The starting design is a 122-residue nanobody, modelled against a TfoX/Sxy family protein from Pseudomonadota.

Target sequence: MANSLAGEVAYTLRGLGDVEVRRFFAGSSLRLGGVQFAFVMKGVLYLRVNDLTRGKFEDAGCKPFSYAGGDRKMTVASYYEAPADVMEDPSMLRRWVRDAHRAAIQAKSAGRRGWQRRAKRT

Starting nanobody: QVQLQESGGGLVQPGGSLRLSCSASGSISSILEMGWYRQALGKQRELVANIDIFGTTEYIDSVKGRFTISRDNAKNMVYLQMNSLKPEDTAVYFCNAQVVFDLPDFDVYAYWGQGTQVTVSS

Computed backbone of the complex, before any changes:
């Protein structure tokens, strides 16, 4: 049994498939089918969002991941804090994770559709 | 693309000091984490020290109190001050950076330098 938040979340999500936990700079990435749908940073779970799902996070008072990039605040609008009530309810967490995974897959598809041939990420 | 350039390696006597430097060049939105790994002959590459965008540092136990990592975000530089060097510190030292090119997607890519030799010989 993992003794970290990322490990606990991955365990809760095991019914969705093989959830992989990997190092992700200062935290941990959660991946399903090779696609990152979430990460844990400083004890907080962040879920991938898109334009269809962002509103429910904002309605719950959740903030996007942010950090200081030199003299500027950098805001990562594609990942939001998971709400506390979602974290406390495994059924809700699984549903919100499915939304996050779909958002992550769509982001990869949108990038691919923007190019006739696969372009290197840069 | 990102290129990492190490410098500062060399031959030193036990108890001596060296300062390693690594510069990251390329079109980069953020460097989320920079660090140093080392690989002694016949051994696996191991983490030596990391520093993330929050300023949090991590060191392998064997170098704590002797090595200090720091970064200059304005110059995309990371430094490793190595004091009280021991023969056990002999290795090729590699710079690593975890970078983001596009904030909305927040895809993180890892880059490695070619390595710089540190030899501590009595």
């Amino acid at each position: 049994m993992a003794n970290s938040l990322a490990g606990e979340v991955a365990y809760t999500l095991r019914g969705l498939g093989d959830v992989e936990v990997r190092r992700f700079f200062a935290g941990s990435s959660l991946r399903l089918g090779g696609v990152q749908f979430a990460f844990v940073m400083k004890g907080v779970l962040y879920l991938r969002v898109n334009d269809l799902t962002r509103g429910k996070f904002e309605d719950a008072g959740c903030k996007p991941f942010s950090y200081a990039g030199g003299d500027r605040k950098m805001t990562v609008a594609s990942y939001y804090e998971a709400p506390a009530d979602v974290m406390e309810d495994p059924s809700m967490l699984r549903r919100w994770v499915r939304d996050a995974h779909r958002a992550a897959i769509q982001a990869k598809s949108a990038g691919r559709r923007g190019w006739q041939r696969r372009a290197k990420r840069t | 693309q990102v290129q990492l350039q190490e410098s500062g390696g060399g031959l030193v006597q036990p108890g001596g000091s060296l300062r390693l430097s690594c510069s990251a060049s390329g079109s980069i939105s953020s460097i989320l984490e920079m660090g140093w790994y080392r690989q002694a002959l016949g051994k696996q590459r191991e983490l030596v020290a990391n520093i993330d965008i929050f300023g949090t540092t991590e060191y392998i136990d064997s170098v704590k109190g002797r090595f200090t990592i720091s970064r200059d975000n304005a110059k995309n530089m990371v430094y490793l001050q190595m004091n009280s060097l021991k023969p056990e510190d002999t290795a090729v030292y590699f710079c690593n950076a975890q970078v983001v090119f596009d904030l909305p997607d927040f895809d993180v890519y890892a880059y490695w330098g070619q390595g710089t030799q540190v030899t501590v010989s009595s």

Residues are numbered sequentially along each chain, without an antibody numbering scheme. The nanobody sits on a largely aromatic patch of target strands and loops. From CDR1, Ser30 hydrogen-bonds to target Tyr67, Leu32 lies against target Phe25 and Tyr67, and Glu33 forms a salt bridge with target Arg23. From CDR2, Ile53 also meets Phe25 and Tyr67, Phe54 rests beside target Met41, Lys42 and Phe65, and Thr56 hydrogen-bonds to that lysine. CDR3 places Phe106 among target Phe24, Phe25, Phe39, Phe65, Tyr67, Val76 and Tyr79.

Every structure and effect here comes from computational prediction, and none has been confirmed by experiment. Each candidate alters the nanobody and is compared with the parent sequence, meaning the best design up to that point.

## Candidate 1: Phe106Trp

In a word, the prediction for Phe106Trp is worse, and by a wide margin. The parent's CDR3 phenylalanine nestles among the target's aromatic rings and Val76, whereas the variant cannot be placed reliably at all. Tryptophan is aromatic too, but its larger double ring may fit this space poorly.

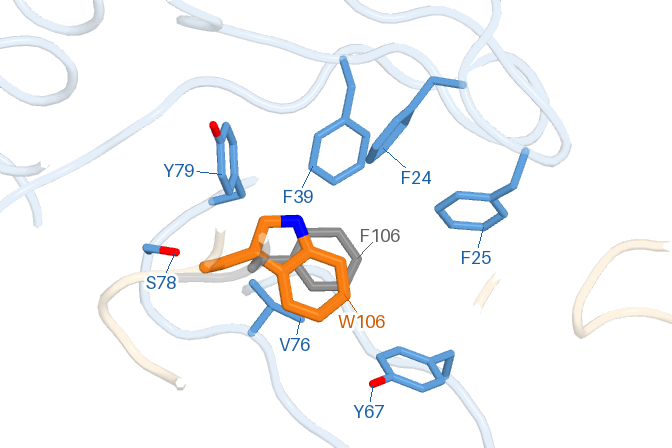
Phe106Trp near target Phe24, Phe25, Phe39 and Tyr79, with the old side chain gray, the new one orange and target residues blue. Each close-up shows one of several predicted models, with close polar atoms joined by dashes; a bond that most other predictions lack is treated as absent in the text.

## Candidate 2: Pro104Ala

The Pro104Ala variant is predicted to bind more strongly. Proline and alanine make the same backbone hydrogen bond from CDR3 to target Ser78, so the contacts do not explain the gain. Removing the proline ring may let the loop settle more comfortably. Ala104 joins the parent sequence.

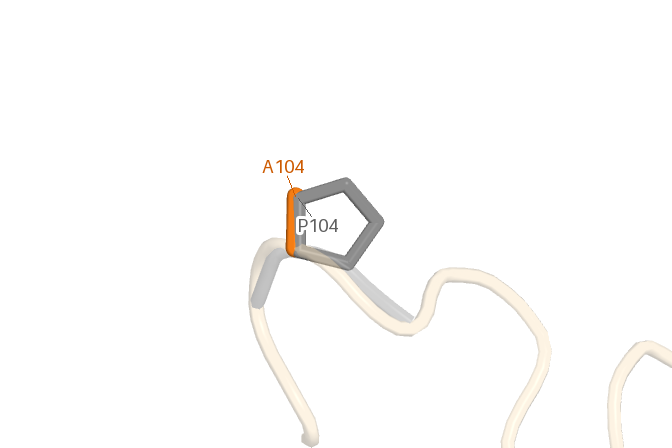
Pro104Ala, with no target residue close enough to be drawn.

## Candidate 3: Gln98Trp/Ala110Leu

With Gln98Trp/Ala110Leu, the binder is expected to grip the target less well. Both positions are in CDR3, and neither has a steady target contact in this parent. Trp98 reaches target Arg23 and Phe25, while Leu110 still finds no partner. Binder Glu33 gains a hydrogen bond to the backbone of target Ala26, but binder Phe54 loses that alanine and Phe106 loses target Tyr67. New contacts may come at the expense of existing ones.

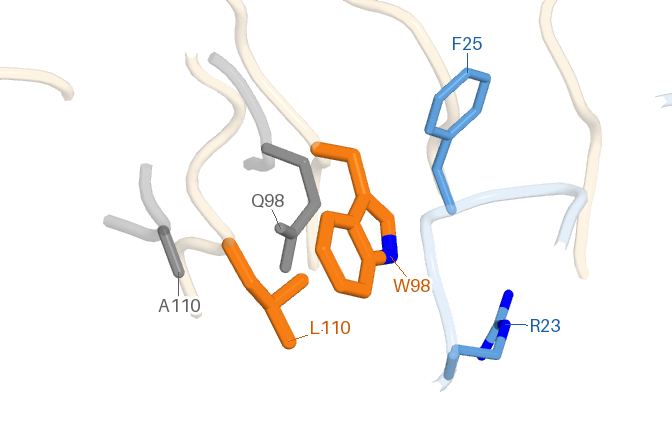
Gln98Trp/Ala110Leu, with target Arg23 and Phe25.

## Candidate 4: Phe54Leu/Tyr111Glu

The computed verdict on Phe54Leu/Tyr111Glu is much worse. In the parent, Phe54 lies against target Ala26, Met41, Lys42 and Phe65, while Tyr111 in CDR3 has no lasting contact. The variant has no dependable placement. Losing the CDR2 ring is a plausible cause, though this pair cannot separate that from the added charge.

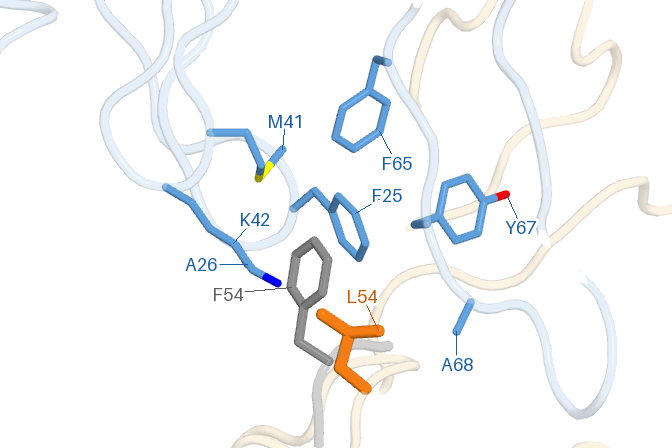
Phe54Leu, with target Ala26, Met41, Lys42 and Phe65.

## Candidate 5: Phe54Val/Leu103Ile

The Phe54Val/Leu103Ile variant is predicted to bind far less strongly. The nanobody shifts, and Val54 ends up by target Ala68 and Gly70, away from the phenylalanine's partners. In CDR3, Leu103 rests on target Met74, but Ile103 only grazes Tyr67 and Val76. Binder Ser30 loses Tyr67, and target Phe25 exchanges binder Leu32 for Leu47, Asn50 and Glu58. Both changes preserve hydrophobicity, which suggests that shape matters as well.

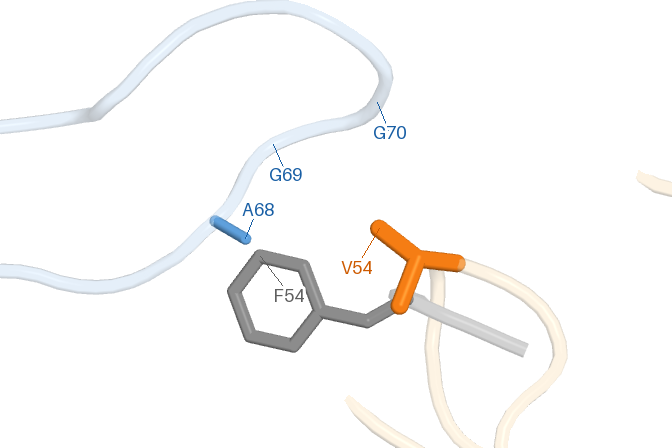
Phe54Val near target Ala68, Gly69 and Gly70, with the old binder laid onto the new pose.

## Candidate 6: Ser30Ile/Tyr109Phe

With Ser30Ile/Tyr109Phe, the modelled grip weakens. Ile30 still touches target Tyr67 but lacks the hydroxyl that lets serine hydrogen-bond to it. Position 109, in CDR3, has no steady contact before or after. The pose shifts: binder Leu32 moves from target Phe25 and Tyr67 to Phe24, and the salt bridge from Glu33 to target Arg23 breaks. Ser30 may help hold CDR1 in register, although its change is not tested alone.

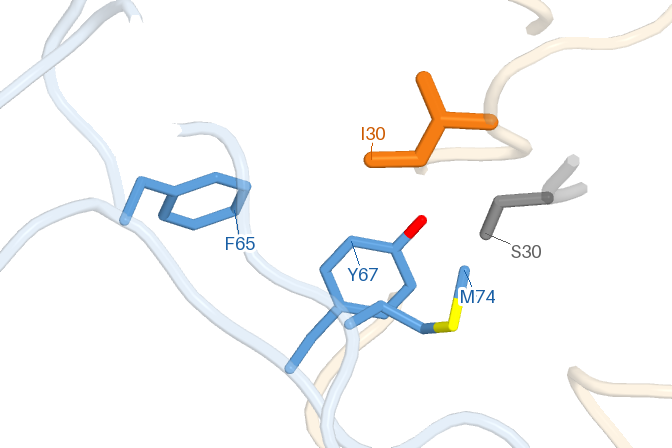
Ser30Ile, with target Phe65, Tyr67 and Met74.

## Candidate 7: Gln98Trp

Summed up in a word, Gln98Trp is predicted to be worse. Tryptophan meets target Phe25, where this parent's glutamine has no steady contact. As in candidate 3, binder Glu33 gains the target Ala26 backbone, while Phe54 loses Ala26 and Phe106 loses target Tyr67. That exchange therefore happens without Ala110Leu, and in this parent the added ring does not seem to repay it.

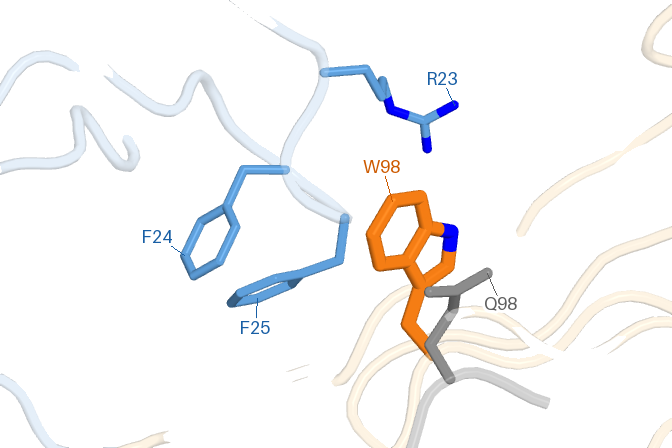
Gln98Trp, with target Arg23, Phe24 and Phe25.

## Candidate 8: Tyr109Arg

The Tyr109Arg variant is expected to bind more tightly. Neither side chain makes a steady target contact. Elsewhere, binder Gln98 gains target Phe25, Leu103 loses its hold on target Met74, and Phe106 loses target Tyr67. These contacts offer no clear explanation, though an indirect effect on the shape of CDR3 is possible. The parent sequence now carries Ala104 and Arg109.

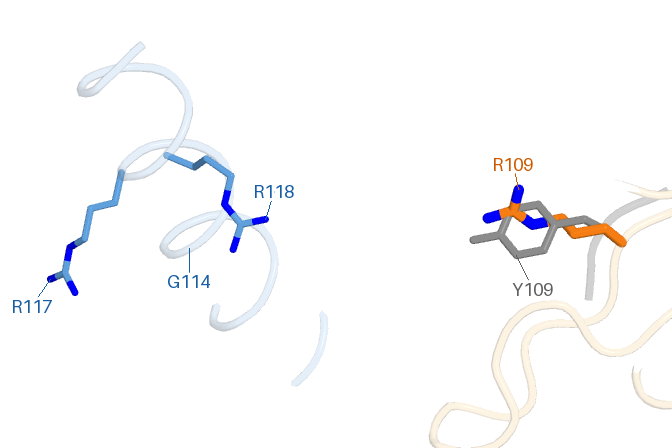
Tyr109Arg, with target Gly114, Arg117 and Arg118.

## Candidate 9: Phe106Tyr

With Phe106Tyr, the predicted grip is far weaker. The parent's ring is surrounded by target Phe24, Phe25, Phe39, Phe65, Val76 and Tyr79, while the variant yields no trustworthy complex. Tyrosine adds only a hydroxyl, but that group needs both room and a hydrogen-bond partner, and this hydrophobic pocket may offer neither.

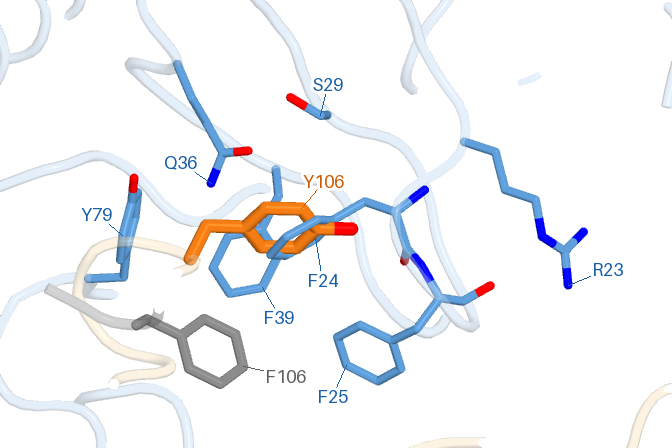
Phe106Tyr near target Phe24, Phe25, Gln36 and Phe39, with the variant laid onto the earlier design's pose.

## Candidate 10: Glu33Asp/Phe106Ile

For Glu33Asp/Phe106Ile, the prediction comes down to much worse. The variant's position on the target is uncertain. Aspartate keeps the charge of Glu33 but has less reach toward target Arg23, and isoleucine puts a smaller, branched group in place of the flat ring in the aromatic pocket. Either change, or both, could be responsible.

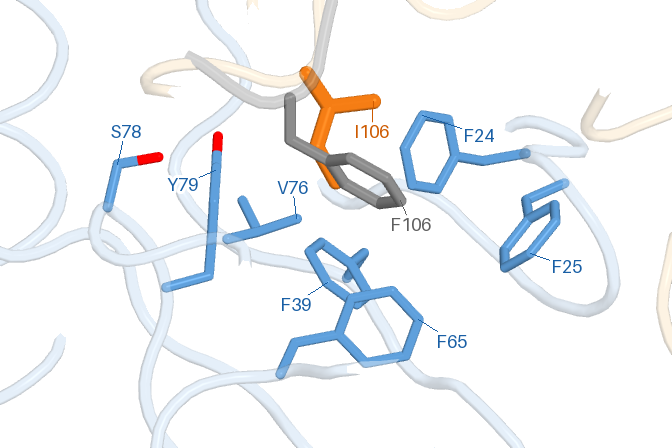
Phe106Ile, with target Phe24, Phe25, Phe39, Phe65, Val76 and Tyr79.

## Candidate 11: Glu33Tyr

The Glu33Tyr variant is predicted to bind much more weakly. Tyrosine keeps the contact with target Phe25 but cannot form the salt bridge to target Arg23. Since this change comes alone, it is good evidence that the position favors a negative charge able to reach the arginine, even with an aromatic neighbor on offer.

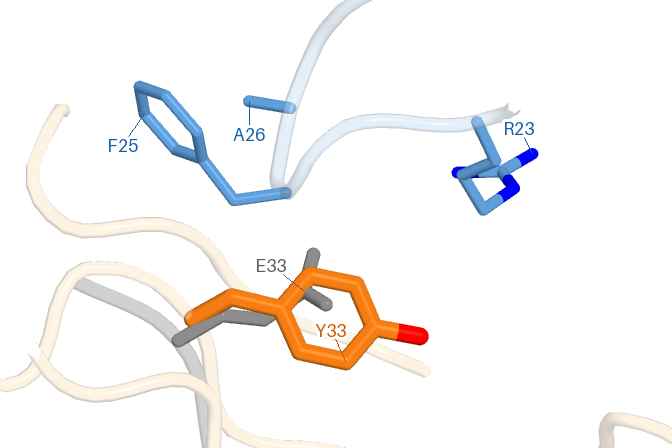
Glu33Tyr, with target Arg23, Phe25 and Ala26.

## Candidate 12: Phe54His

With Phe54His, the binder is expected to hold the target less firmly. Histidine gives up the contacts with target Met41, Lys42 and Phe65 and hydrogen-bonds to the backbone of target Ala68 instead. Its CDR2 neighbors loosen too: Asp52 loses target Ala26, and Thr56 loses its hydrogen bond to Lys42. A smaller, polar ring seems a poor match for this greasy surface.

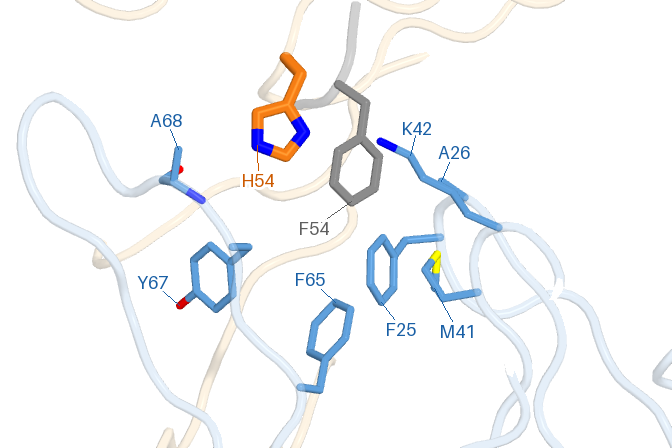
Phe54His, with target Met41, Lys42, Phe65 and Ala68.

## Candidate 13: Phe54Gln/Val100Ile

In short, Phe54Gln/Val100Ile is computed to be far worse. Gln54 leaves the phenylalanine's site for target Ala68. In CDR3, Ile100 settles against target Tyr67, which valine only brushes, but binder Ser30 loses that tyrosine and Asp52 loses target Ala26. Binder Tyr37 gains a hydrogen bond to target Arg23. The drift at position 54 resembles that of valine and histidine, though Ile100 may share the blame.

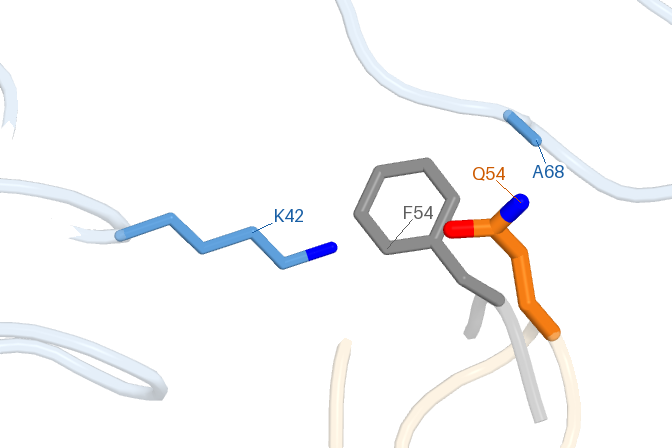
Phe54Gln near target Lys42 and Ala68, with the old binder laid onto the new pose.

## Candidate 14: Ala104Lys/Phe106Trp

The Ala104Lys/Phe106Trp variant has a much lower predicted affinity. Lys104 only skims target Ser78, without alanine's backbone hydrogen bond. Trp106 keeps all of phenylalanine's partners and adds target Tyr67, while binder Gln98 loses target Phe25. Either change could contribute, and touching more residues is no guarantee of a better fit.

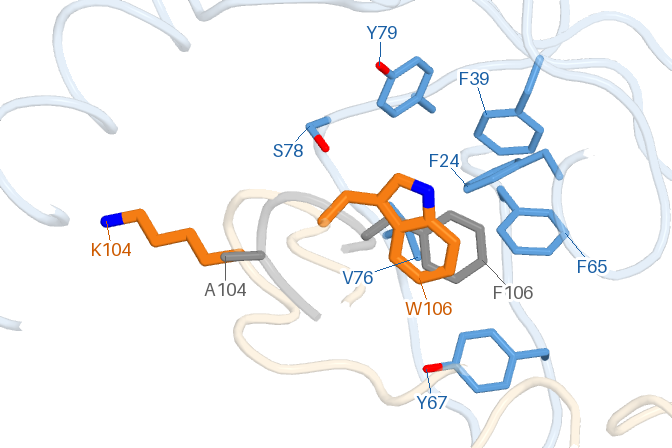
Ala104Lys/Phe106Trp, with target Phe24, Phe39, Tyr67, Ser78 and Tyr79.

## Candidate 15: Phe54Leu

With Phe54Leu, the modelled grip is much poorer. Leucine makes only glancing contact with target Lys42 and Ala68, and loses Met41 and Phe65. On its own, then, this change is enough for a large loss. Together with valine, histidine and glutamine, it suggests that the site wants a broad, flat, nonpolar ring.

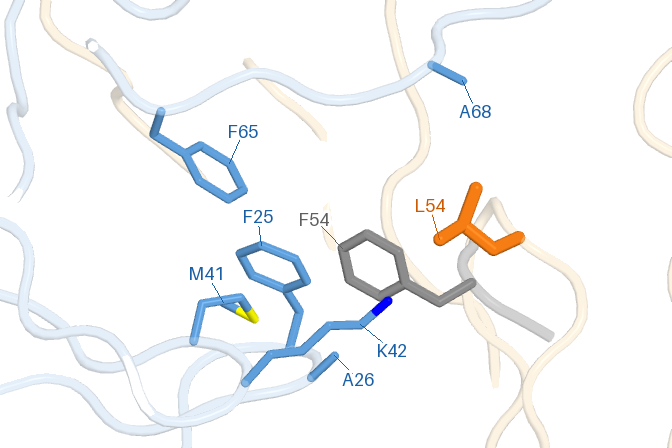
Phe54Leu, with target Met41, Lys42, Phe65 and Ala68.

## Candidate 16: Leu103Trp

Put briefly, the prediction for Leu103Trp is far worse. The parent's leucine sits lightly by target Tyr67, Met74, Thr75, Val76 and Ser78. Trp103 lies against target Phe39, Met41, Phe65, Tyr67 and Val76, with a hydrogen bond to Tyr67 and a backbone one to Gln36, but the whole nanobody adopts a different pose. The tryptophan may be competing for the surface that binder Phe106 and Phe54 normally use.

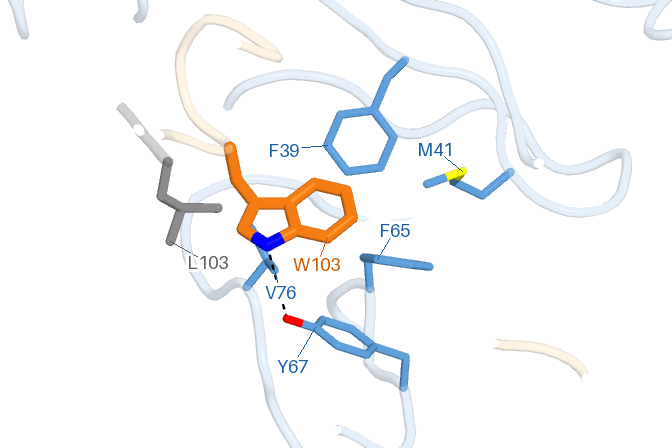
Leu103Trp near target Phe39, Met41, Phe65, Tyr67 and Val76, with the old binder laid onto the new pose.

## Candidate 17: Phe106Trp

The Phe106Trp variant of the current parent is predicted to bind far less strongly. Tryptophan occupies the pocket, gaining target Tyr67 and losing Phe25. CDR2 is disturbed as well: Asp52 loses target Ala26, Phe54 trades target Met41 for Phe25, and Thr56 loses target Lys42. The larger ring seems to fit only by unsettling the rest of the interface, and the outcome agrees with candidate 1.

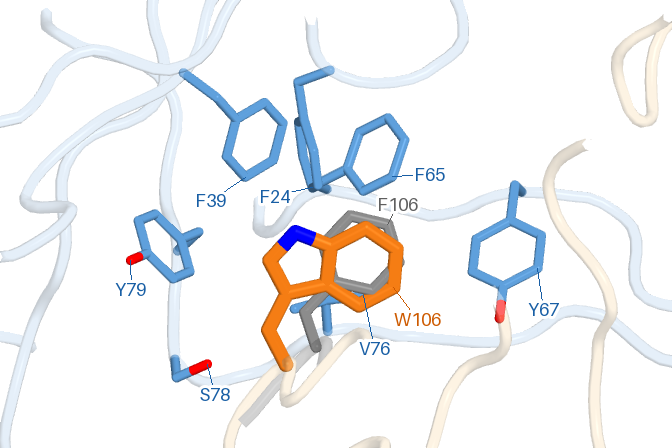
Phe106Trp, with target Phe24, Phe39, Phe65, Tyr67, Val76 and Tyr79.

## Candidate 18: Ile53Val/Gln98Trp

With Ile53Val/Gln98Trp, the binder is predicted to grip the target better. Val53 keeps isoleucine's contact with target Tyr67. Where Gln98 meets only target Phe25, Trp98 spreads across Arg23, Phe24 and Phe25, a suitable setting for a ring that can lie against both arginine and aromatic groups. Arg23 loses a salt bridge to binder Glu58 and gains a hydrogen bond from framework Tyr37.

Gln98Trp alone is unfavorable in candidate 7, so context appears to matter. The smaller Val53, the Arg109 acquired since then, or both may allow the tryptophan to fit, and no candidate separates these possibilities. Both changes are kept.

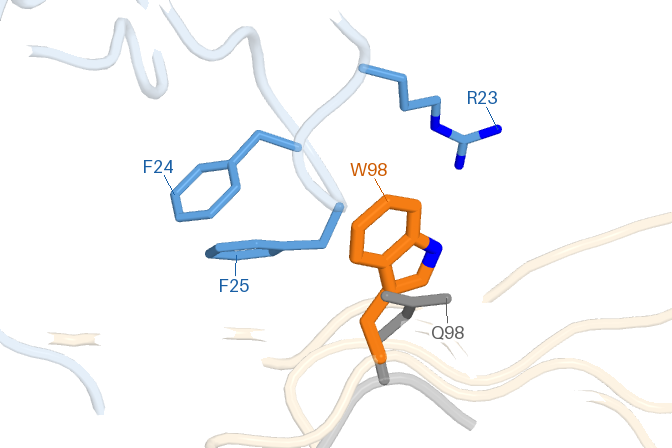
Gln98Trp, with target Arg23, Phe24 and Phe25.

## The resulting design and its target

Candidate 18 is the best design overall. It carries Ile53Val/Gln98Trp/Pro104Ala/Tyr109Arg, its interface is modelled with confidence, and it is predicted to bind far better than the starting nanobody.

Final sequence: QVQLQESGGGLVQPGGSLRLSCSASGSISSILEMGWYRQALGKQRELVANIDVFGTTEYIDSVKGRFTISRDNAKNMVYLQMNSLKPEDTAVYFCNAWVVFDLADFDVRAYWGQGTQVTVSS

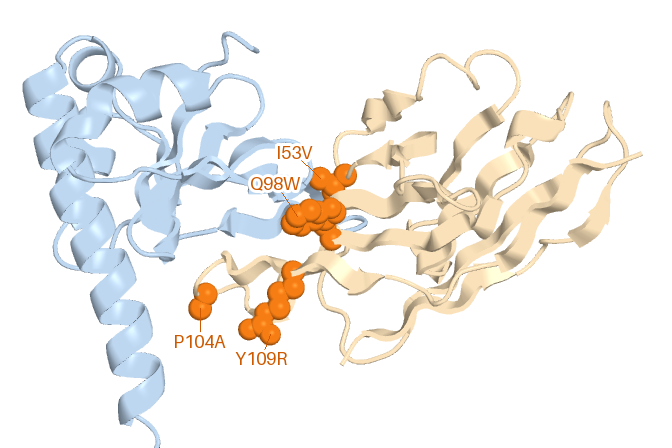
The whole final complex, with the target pale blue, the binder pale orange and the side chains that differ from the start as orange spheres.

The predictions favor a binder built around two phenylalanines. Phe106 fills the pocket formed by target Phe24, Phe25, Phe39, Phe65, Val76 and Tyr79, and Phe54 covers target Met41, Lys42 and Phe65. Every candidate that replaces either one fares worse, whether the substitute is larger, smaller or more polar.

Around them, the models favor well-placed polar partners, most clearly Glu33 for target Arg23. The final design also pairs Ser30 with target Tyr67, Asp52 and Thr56 with target Lys42, and Asp105 with target Arg48, although these are not tested individually. Alanine is preferred to proline at position 104, with the backbone bond to target Ser78 intact, and arginine to tyrosine at 109, for reasons the contacts leave open. Trp98 is favored only in the company of Val53 and Arg109.

The predictions argue against removing the charge at position 33, putting a bulky ring at 103, or accepting new contacts that pull CDR1 and CDR2 away from their partners.